# Antibody substitutions at the surface of a TRAM domain

The target was the TRAM domain of tRNA-2-methylthio-N(6)-dimethylallyladenosine synthase from *Prochlorococcus marinus*.

Target sequence: ERYLDSIESVLIEGFNPKNSSQIMGRTRTNRLTFVEIPKNIKFNFSLGDEIDVKINEARPFSLTGILCL

Starting antibody Fv, numbered sequentially along each chain: VH: QVQLQQSGPRLVRPSQTLSLTCAISGDSVSSTSAAWSWIRQSPSRGLEWLGRTWYYGQWYDDYAVSVKSRITVNPDTSRNQFTLQLNSVTPEDTALYYCARGPIEGLVIDNYFEYWGQGTLVTVSS VL: QSALTQPASVSGSPGQSITISCTGTSSDDGNLDFVSWYQQHPDKAPKVLLYEVSKRASGVSSRFSGSKSGNTASLTISGLQAEDQADYHCSSDLDEGTVVFGGGTKLTVL

The two are predicted to dock like this:
Amino acid sequence: ERYLDSIESVLIEGFNPKNSSQIMGRTRTNRLTFVEIPKNIKFNFSLGDEIDVKINEARPFSLTGILCL
Amino acid sequence: QVQLQQSGPRLVRPSQTLSLTCAISGDSVSSTSAAWSWIRQSPSRGLEWLGRTWYYGQWYDDYAVSVKSRITVNPDTSRNQFTLQLNSVTPEDTALYYCARGPIEGLVIDNYFEYWGQGTLVTVSS
Amino acid sequence: QSALTQPASVSGSPGQSITISCTGTSSDDGNLDFVSWYQQHPDKAPKVLLYEVSKRASGVSSRFSGSKSGNTASLTISGLQAEDQADYHCSSDLDEGTVVFGGGTKLTVL
């Protein structure tokens, strides 16, 4: 998938309703993206913030990635 | 100061639904800084987290795998409370049930509980 | 069975220091960064003492301290007092944000 290993800017929309350890947002191309929150580091983000995400999984209707610092 | 006051029946028959209520004072059930949990305690299993609900732009919930097919935690903003509903109970559901509040910081749920209700001992027996 | 193992009991004399351990499996090493500790007196709800391994909750005496090494977190109570006699529970989260508690430790002050 062209998204794999890319760094995408994701606009935060909330928690993943099926996995509260992830946050949910969308890329600038409006792709639904689930973002893993690092377990050892706390980050205070709000709705509407943009974060950089390294994509590690691409599905037909969603992306998954890990927060980039 | 946040206080949690529990109510509900103490005897429930097998196969019925256990329902408990936790009334909140000093905070709002719709606070974006808090998640609202149910935890139970028994001699055989110790403390066992059952599930939670919280508000952050919309309502969310999480449930422990062991009970997820039978549990619902519902907020009630009009009465400033939240409820536990556990369906199809068996004697193994006999326990001391607590409601509890834990903090949320931003989009991070802190998995510790700074405020607890007084506890309700629920016996499931015919 | 609990994924967090605690000793069933510990004892100490007034003025001593004691340590209560909370051990996860090796696969849980990262989750021990969010270990919390609770004190529970008979017929009372648990009271949080520590969170995030070593941070003290509001109003908790500096006699309570926490640490971790590998997959084991520890609660240390210094200057043991009679009122410290209670059950002590650790907790941590699992992947996907669920919470697990240890089996609990009964502390007897001699």
């Amino acid at each position: 998938e062209r998204y794999l290993d890319s760094i995408e800017s994701v606009l935060i929309e909330g928690f993943n309703p099926k996995n509260s350890s992830q946050i949910m947002g969308r890329t600038r191309t409006n792709r639904l993206t689930f973002v893993e929150i690092p377990k050892n580091i706390k980050f205070n983000f709000s709705l509407g913030d943009e974060i950089d995400v390294k994509i590690n999984e691409a599905r037909p209707f969603s992306l998954t990635g890990i927060l980039c610092l | 100061q946040v206080q949690l006051q529990q109510s509900g029946p103490r005897l429930v028959r097998p196969s019925q639904t256990l329902s408990l209520t936790c009334a909140i004072s000093g905070d709002s059930v719709s606070s974006t800084s808090a998640a609202w949990s149910w935890i139970r305690q028994s001699p055989s299993r110790g403390l066992e987290w059952l599930g939670r609900t919280w508000y952050y732009g919309q309502w969310y919930d999480d449930y422990a795998v062991s009970v997820k097919s039978r549990i619902t935690v519902n907020p009630d903003t009009s009465r400033n409370q939240f409820t536990l509903q556990l369906n199809s109970v068996t004697p193994e559901d006999t326990a001391l049930y607590y409601c509890a509040r834990g903090p949320i910081e931003g989009l991070v749920i802190d998995n510790y509980f700074e405020y607890w209700g007084q506890g309700t001992l629920v016996t499931v027996s015919s | 069975q609990s994924a967090l193992t605690q000793p069933a009991s510990v004892s100490g004399s007034p003025g001593q220091s004691i340590t209560i351990s909370c051990t996860g499996t090796s696969s849980d090493d990262g989750n021990l960064d969010f270990v919390s500790w609770y004190q529970q007196h008979p017929d009372k709800a648990p009271k949080v003492l520590l969170y995030e391994v070593s941070k003290r909750a509001s109003g908790v005496s500096s006699r309570f301290s926490g640490s971790k090494s590998g997959n084991t977190a520890s609660l240390t109570i210094s200057g043991l007092q009679a009122e410290d006699q209670a059950d002590y529970h650790c907790s941590s989260d699992l992947d996907e944000g669920t919470v697990v508690f240890g089996g609990g430790t009964k502390l007897t002050v001699l």

Every structure and every change in binding described here was predicted by computation, and none was measured.

## CDR-L2, CDR-H3 and CDR-L1

Step 1 made the substitution E52N in light-chain CDR-L2. The starting design, which served as the first baseline, could not be placed reliably on the target, so E52 had no assignable contacts. Against the target, the E52N variant was predicted to perform on par with the baseline. Its placement was also uncertain. Exchanging this acid for a neutral amide apparently did little to settle the complex, and E52 was retained.

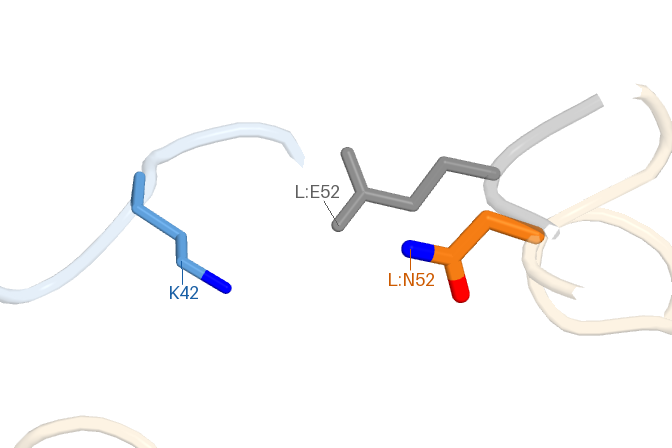
Light-chain E52N beside target K42, with the old side chain in gray, the new one in orange and the target in blue. In every panel, a dashed line is a polar contact in that particular model; the discussion ignores those that don't recur across predictions.

Step 2 introduced V108R into heavy-chain CDR-H3, where the valine likewise had no assignable contacts. Predicted binding strength was higher for the variant than for the baseline. The antibody now took up a defined position, in which R108 lay against target K42 and F43 and hydrogen-bonded to the F43 backbone. Arginine has a reach and a set of hydrogen-bond donors that valine lacks, and these probably outweighed repulsion from the positive charge of K42. V108R was carried forward.

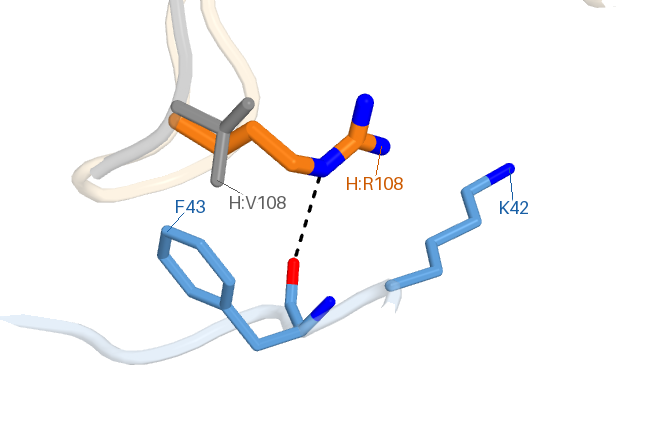
Heavy-chain V108R with target K42 and F43.

Step 3 combined heavy-chain I104L with light-chain D33N in CDR-L1. I104 had made no consistent contact, and D33 had only grazed target N40. Versus the baseline, the double variant was modelled to bind better. L104 brushed target F15, N33 stayed at the edge of N40, and neighbouring light-chain F34 gained packing against target K42. A differently branched hydrocarbon or the loss of a negative charge might have helped, but this step could not separate the two. Both substitutions entered the baseline.

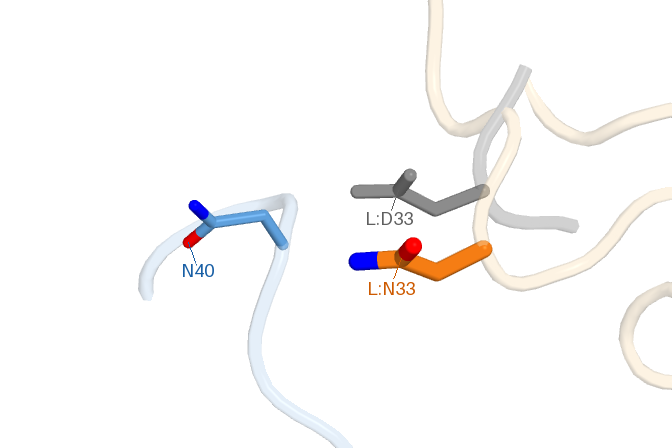
Light-chain D33N with target N40.

## The light-chain loops and the middle of CDR-H3

Step 4 added a hydroxyl to light-chain F34, whose ring had rested against target N40 and K42. With F34Y applied, binding was expected to stay flat. The tyrosine made only glancing contact with target K39, I41 and K42. Light-chain N31 gained a hydrogen bond to K39, while heavy-chain R108 and light-chain E52 lost their packing against K42. The gains and losses may have cancelled, and F34 was kept.

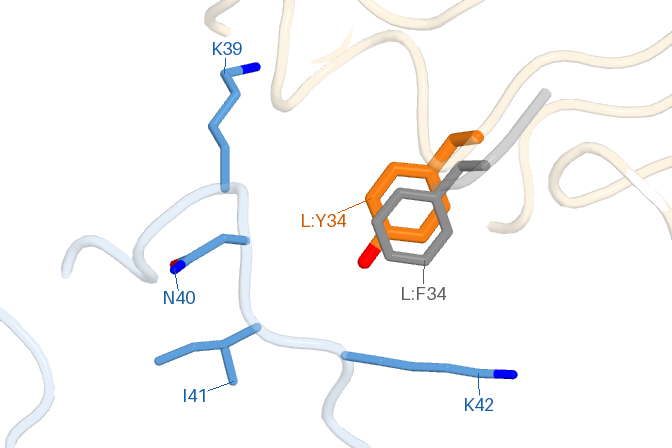
Light-chain F34Y with target K39, N40, I41 and K42.

Step 5 made G97T in light-chain CDR-L3, where the glycine had just reached target S21. The substitution left predicted affinity about as it was. Threonine found no lasting partner, although light-chain D93 gained a backbone hydrogen bond with target K39. Position 97 seemed too peripheral for a small side chain to matter, and the baseline was unchanged.

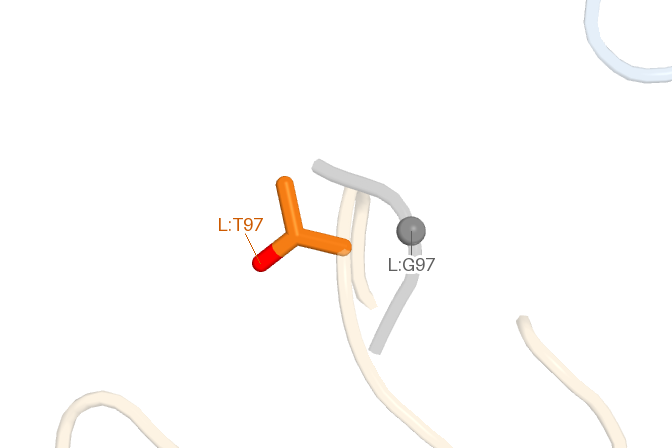
Light-chain G97T, with no target residue near enough to be drawn.

Step 6 made L107W in heavy-chain CDR-H3. The leucine had nestled among target I12, G14, F15, I23, F45 and S46, with its backbone hydrogen-bonded to that of F45. Against the target, the L107W variant was predicted to perform far worse than the baseline. No dependable binding arrangement remained. The two fused rings of tryptophan were probably too bulky for this largely hydrophobic pocket, and L107 stayed.

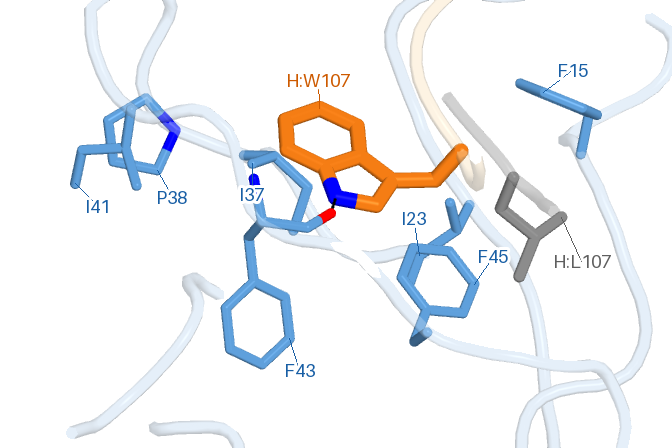
Heavy-chain L107W with target F15, I23, I37, P38, I41, F43 and F45.

Step 7 returned light-chain N33, which had lightly touched target N40, to aspartate. Predicted binding strength for the N33D variant was probably lower than for the baseline. D33 touched N40 just as lightly, but packing was lost between heavy-chain L107 and target I23, and between light-chain E52 and target K42. Because heavy-chain L104 remained in place, the comparison tentatively gave N33 a share of the gain in step 3, although the local contact did not explain why. N33 was retained.

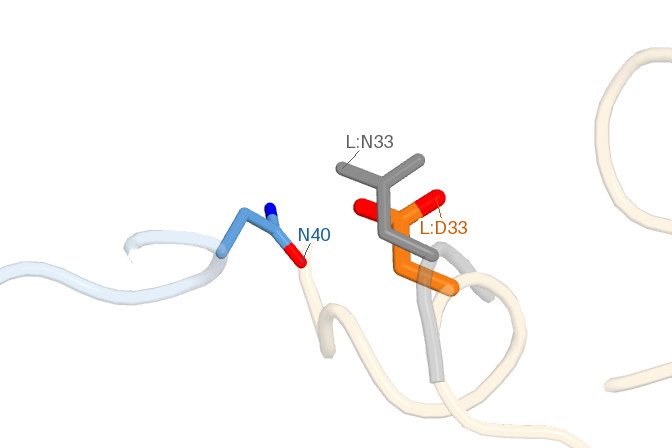
Light-chain N33D with target N40.

## Around target F15 and K42

Step 8 made Y60F in heavy-chain CDR-H2. The tyrosine had packed against target F15 and P17 and hydrogen-bonded to the F15 backbone. Versus the baseline, Y60F was computed to bind worse. Phenylalanine preserved the packing but lost the hydrogen bond. Heavy-chain I109 also lost contact with F15, and new packing by heavy-chain Y56 and Q58 and light-chain F34 did not compensate. Since the two side chains differ only by a hydroxyl, its bond to the target backbone was the likely advantage of Y60, which was kept.

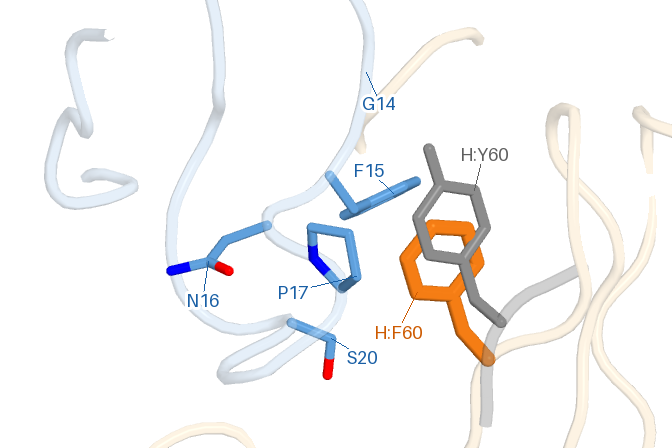
Heavy-chain Y60F with target G14, F15, N16, P17 and S20.

Step 9 replaced light-chain E52, which had both packed against target K42 and formed a salt bridge with it, by tyrosine. With E52Y applied, binding was expected to hold level. The tyrosine still lay against K42 but could not form the salt bridge. Light-chain K55 no longer sat close to the like charge of K42, and heavy-chain L107 lost contact with target I23. Ring packing and reduced repulsion may have offset the losses. The baseline kept E52.

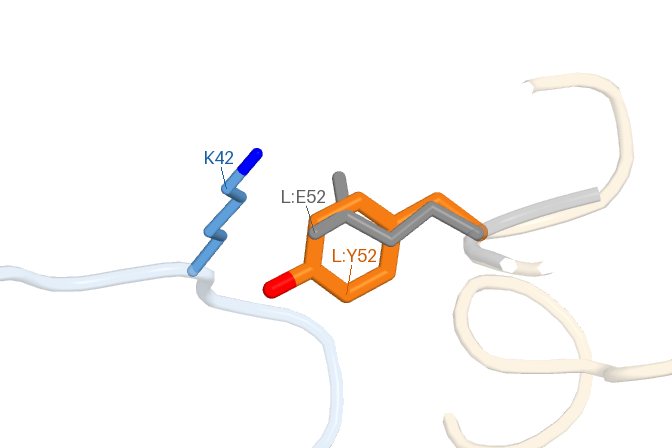
Light-chain E52Y with target K42.

Step 10 paired the heavy-chain substitutions E105I and L107F. E105 had skimmed target N44 and F45, while L107 had occupied the hydrophobic pocket. Together they left predicted affinity essentially unchanged. I105 made no persistent contact. F107 kept the leucine's packing partners and added target F43 and L47, but lost the backbone hydrogen bond to F45.

Heavy-chain R108 also disengaged from target K42 and F43, whereas light-chain N33 and F34 packed against target K39 and light-chain D93 formed a salt bridge with it. The pocket thus seemed able to accept a single ring, at least alongside I105, with new contacts balancing those lost. Neither substitution was carried forward.

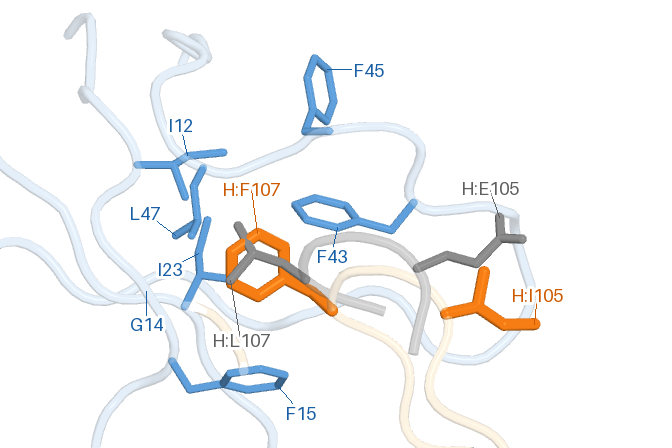
Heavy-chain L107F and E105I with target I12, G14, F15, I23, F43, F45 and L47.

Step 11 made heavy-chain R108K, exchanging one positive side chain for another. The arginine had lain along target K42 and F43 and bonded to the F43 backbone. Against the target, the R108K variant was predicted to perform worse than the baseline. Lysine remained near the like charge of K42 but supplied neither the packing nor the hydrogen bond. Light-chain F34 and E52 also lost their packing against K42, although the light chain gained contacts with target K39 and N40. The benefit of arginine therefore appeared to come from its flat, hydrogen-bonding guanidinium group rather than from charge alone. R108 stayed.

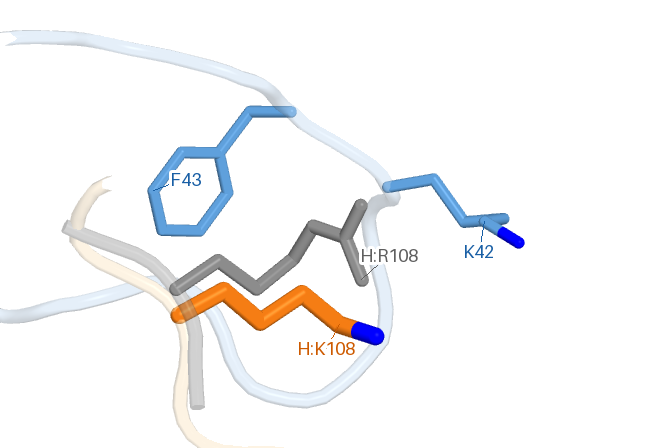
Heavy-chain R108K with target K42 and F43.

Step 12 combined the heavy-chain substitutions W54F and R108V. W54, in CDR-H2, had rested against target F15 and S20, and R108 had engaged target K42 and F43. Modelled binding strength was far lower for the variant than for the baseline, and the antibody could no longer be positioned with confidence. This echoed the uncertain placement of the earlier V108 designs, so losing the arginine was a plausible cause. The effect of the smaller ring at position 54 was not isolated, and both substitutions were dropped.

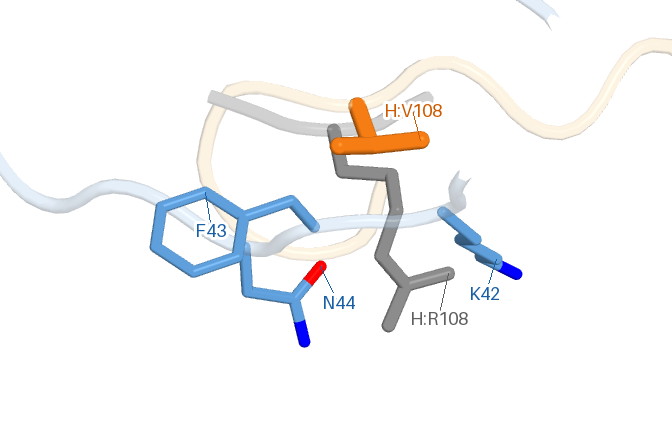
Heavy-chain R108V with target K42, F43 and N44.

## CDR-L3 and the heavy-chain loops

Step 13 made L94G in light-chain CDR-L3, removing a side chain that had no regular contact with the target. Versus the baseline, L94G was predicted to bind better. Glycine made no regular contact either, but nearby light-chain E96 now packed against target N19, while light-chain F34 lost its packing against target K42. The effect was presumably indirect: glycine permits backbone angles that leucine disfavors and may have let the loop settle differently. L94G joined the baseline.

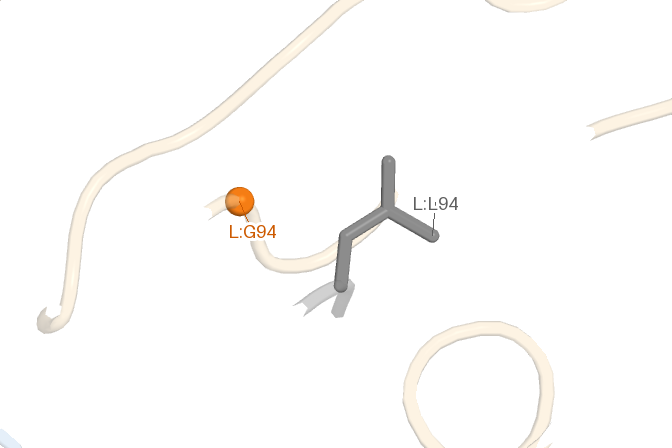
Light-chain L94G, with no target residue near enough to be drawn.

Step 14 made Y56L in heavy-chain CDR-H2. The tyrosine had contacted target F15 and L47 and hydrogen-bonded to the L47 backbone. With Y56L applied, binding was expected to stay about the same. Leucine kept both packing contacts without the hydrogen bond. Elsewhere, salt bridges formed from heavy-chain D110 to target K42 and from light-chain D28 to target K39, while contacts with target I23 and N19 were lost. Hydrophobic packing may have sufficed here, or the new bridges may have compensated. Y56 was retained.

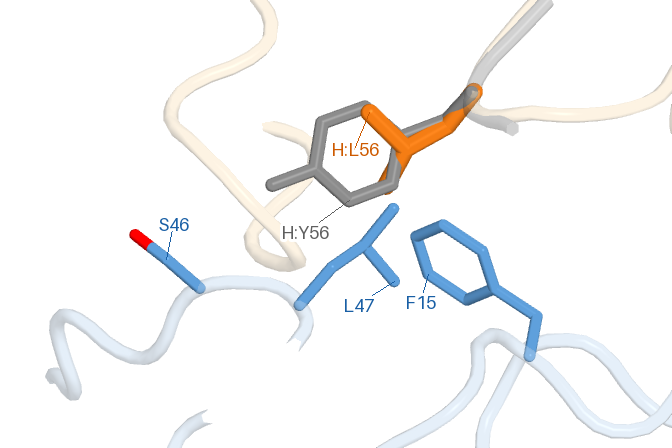
Heavy-chain Y56L with target F15, S46 and L47.

Step 15 combined the heavy-chain substitutions Y60I and L107W. Y60 had packed against target F15 and bonded to its backbone, while L107 had filled the pocket and bonded to the backbone of target F45. The pair greatly weakened predicted affinity, and no reliable complex emerged. L107W alone had done the same in step 6 and could have accounted for the result. Isoleucine also lacked the hydroxyl implicated in step 8, but its own cost was unresolved. Neither substitution was kept.

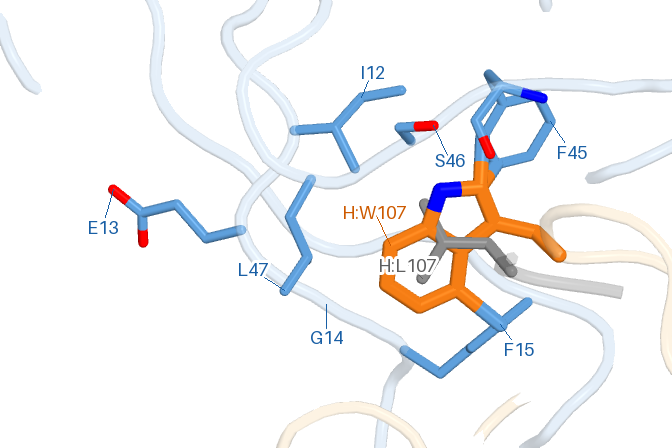
Heavy-chain L107W with target I12, E13, G14, F15, F45, S46 and L47.

## The interface as a whole

The best design in the series carried heavy-chain I104L and V108R with light-chain D33N and L94G. It was predicted to bind far better than the starting design, and its interface was modelled with moderate confidence.

Its sequence was: VH: QVQLQQSGPRLVRPSQTLSLTCAISGDSVSSTSAAWSWIRQSPSRGLEWLGRTWYYGQWYDDYAVSVKSRITVNPDTSRNQFTLQLNSVTPEDTALYYCARGPLEGLRIDNYFEYWGQGTLVTVSS VL: QSALTQPASVSGSPGQSITISCTGTSSDDGNLNFVSWYQQHPDKAPKVLLYEVSKRASGVSSRFSGSKSGNTASLTISGLQAEDQADYHCSSDGDEGTVVFGGGTKLTVL

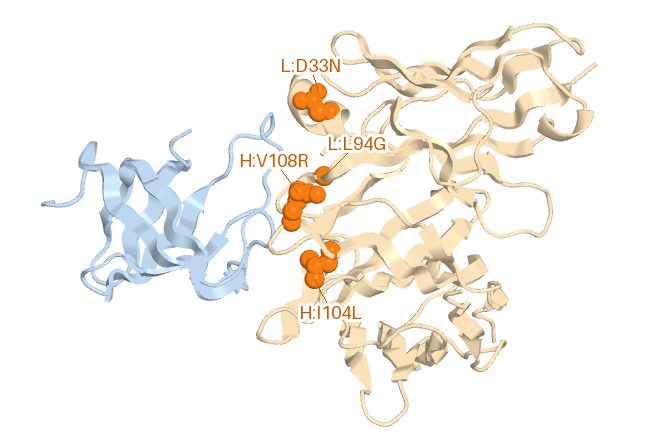
The whole final complex, with the target in pale blue, the binder in pale orange and the side chains that differ from the start as orange spheres.

The predictions favored an interface carried mainly by the heavy chain. In CDR-H3, they called for leucine at 107 in the pocket lined by target I12, F15, I23 and F45, and arginine at 108 to reach the backbone of target F43. Phenylalanine at 107 was tolerated alongside E105I but brought no net gain. Heavy-chain W54, Y56, Y60, L104 and I109 surrounded target F15 with aromatic and aliphatic side chains. Position 60 did best with tyrosine and its hydrogen bond, whereas leucine served about equally well at 56.

On the light chain, the predictions favored glycine at 94 and probably asparagine over aspartate at 33, and were indifferent to the substitutions tried at 34, 52 and 97. The clearest choices to avoid all lay on the heavy chain: tryptophan at 107, valine or lysine at 108, and loss of the hydroxyl at 60.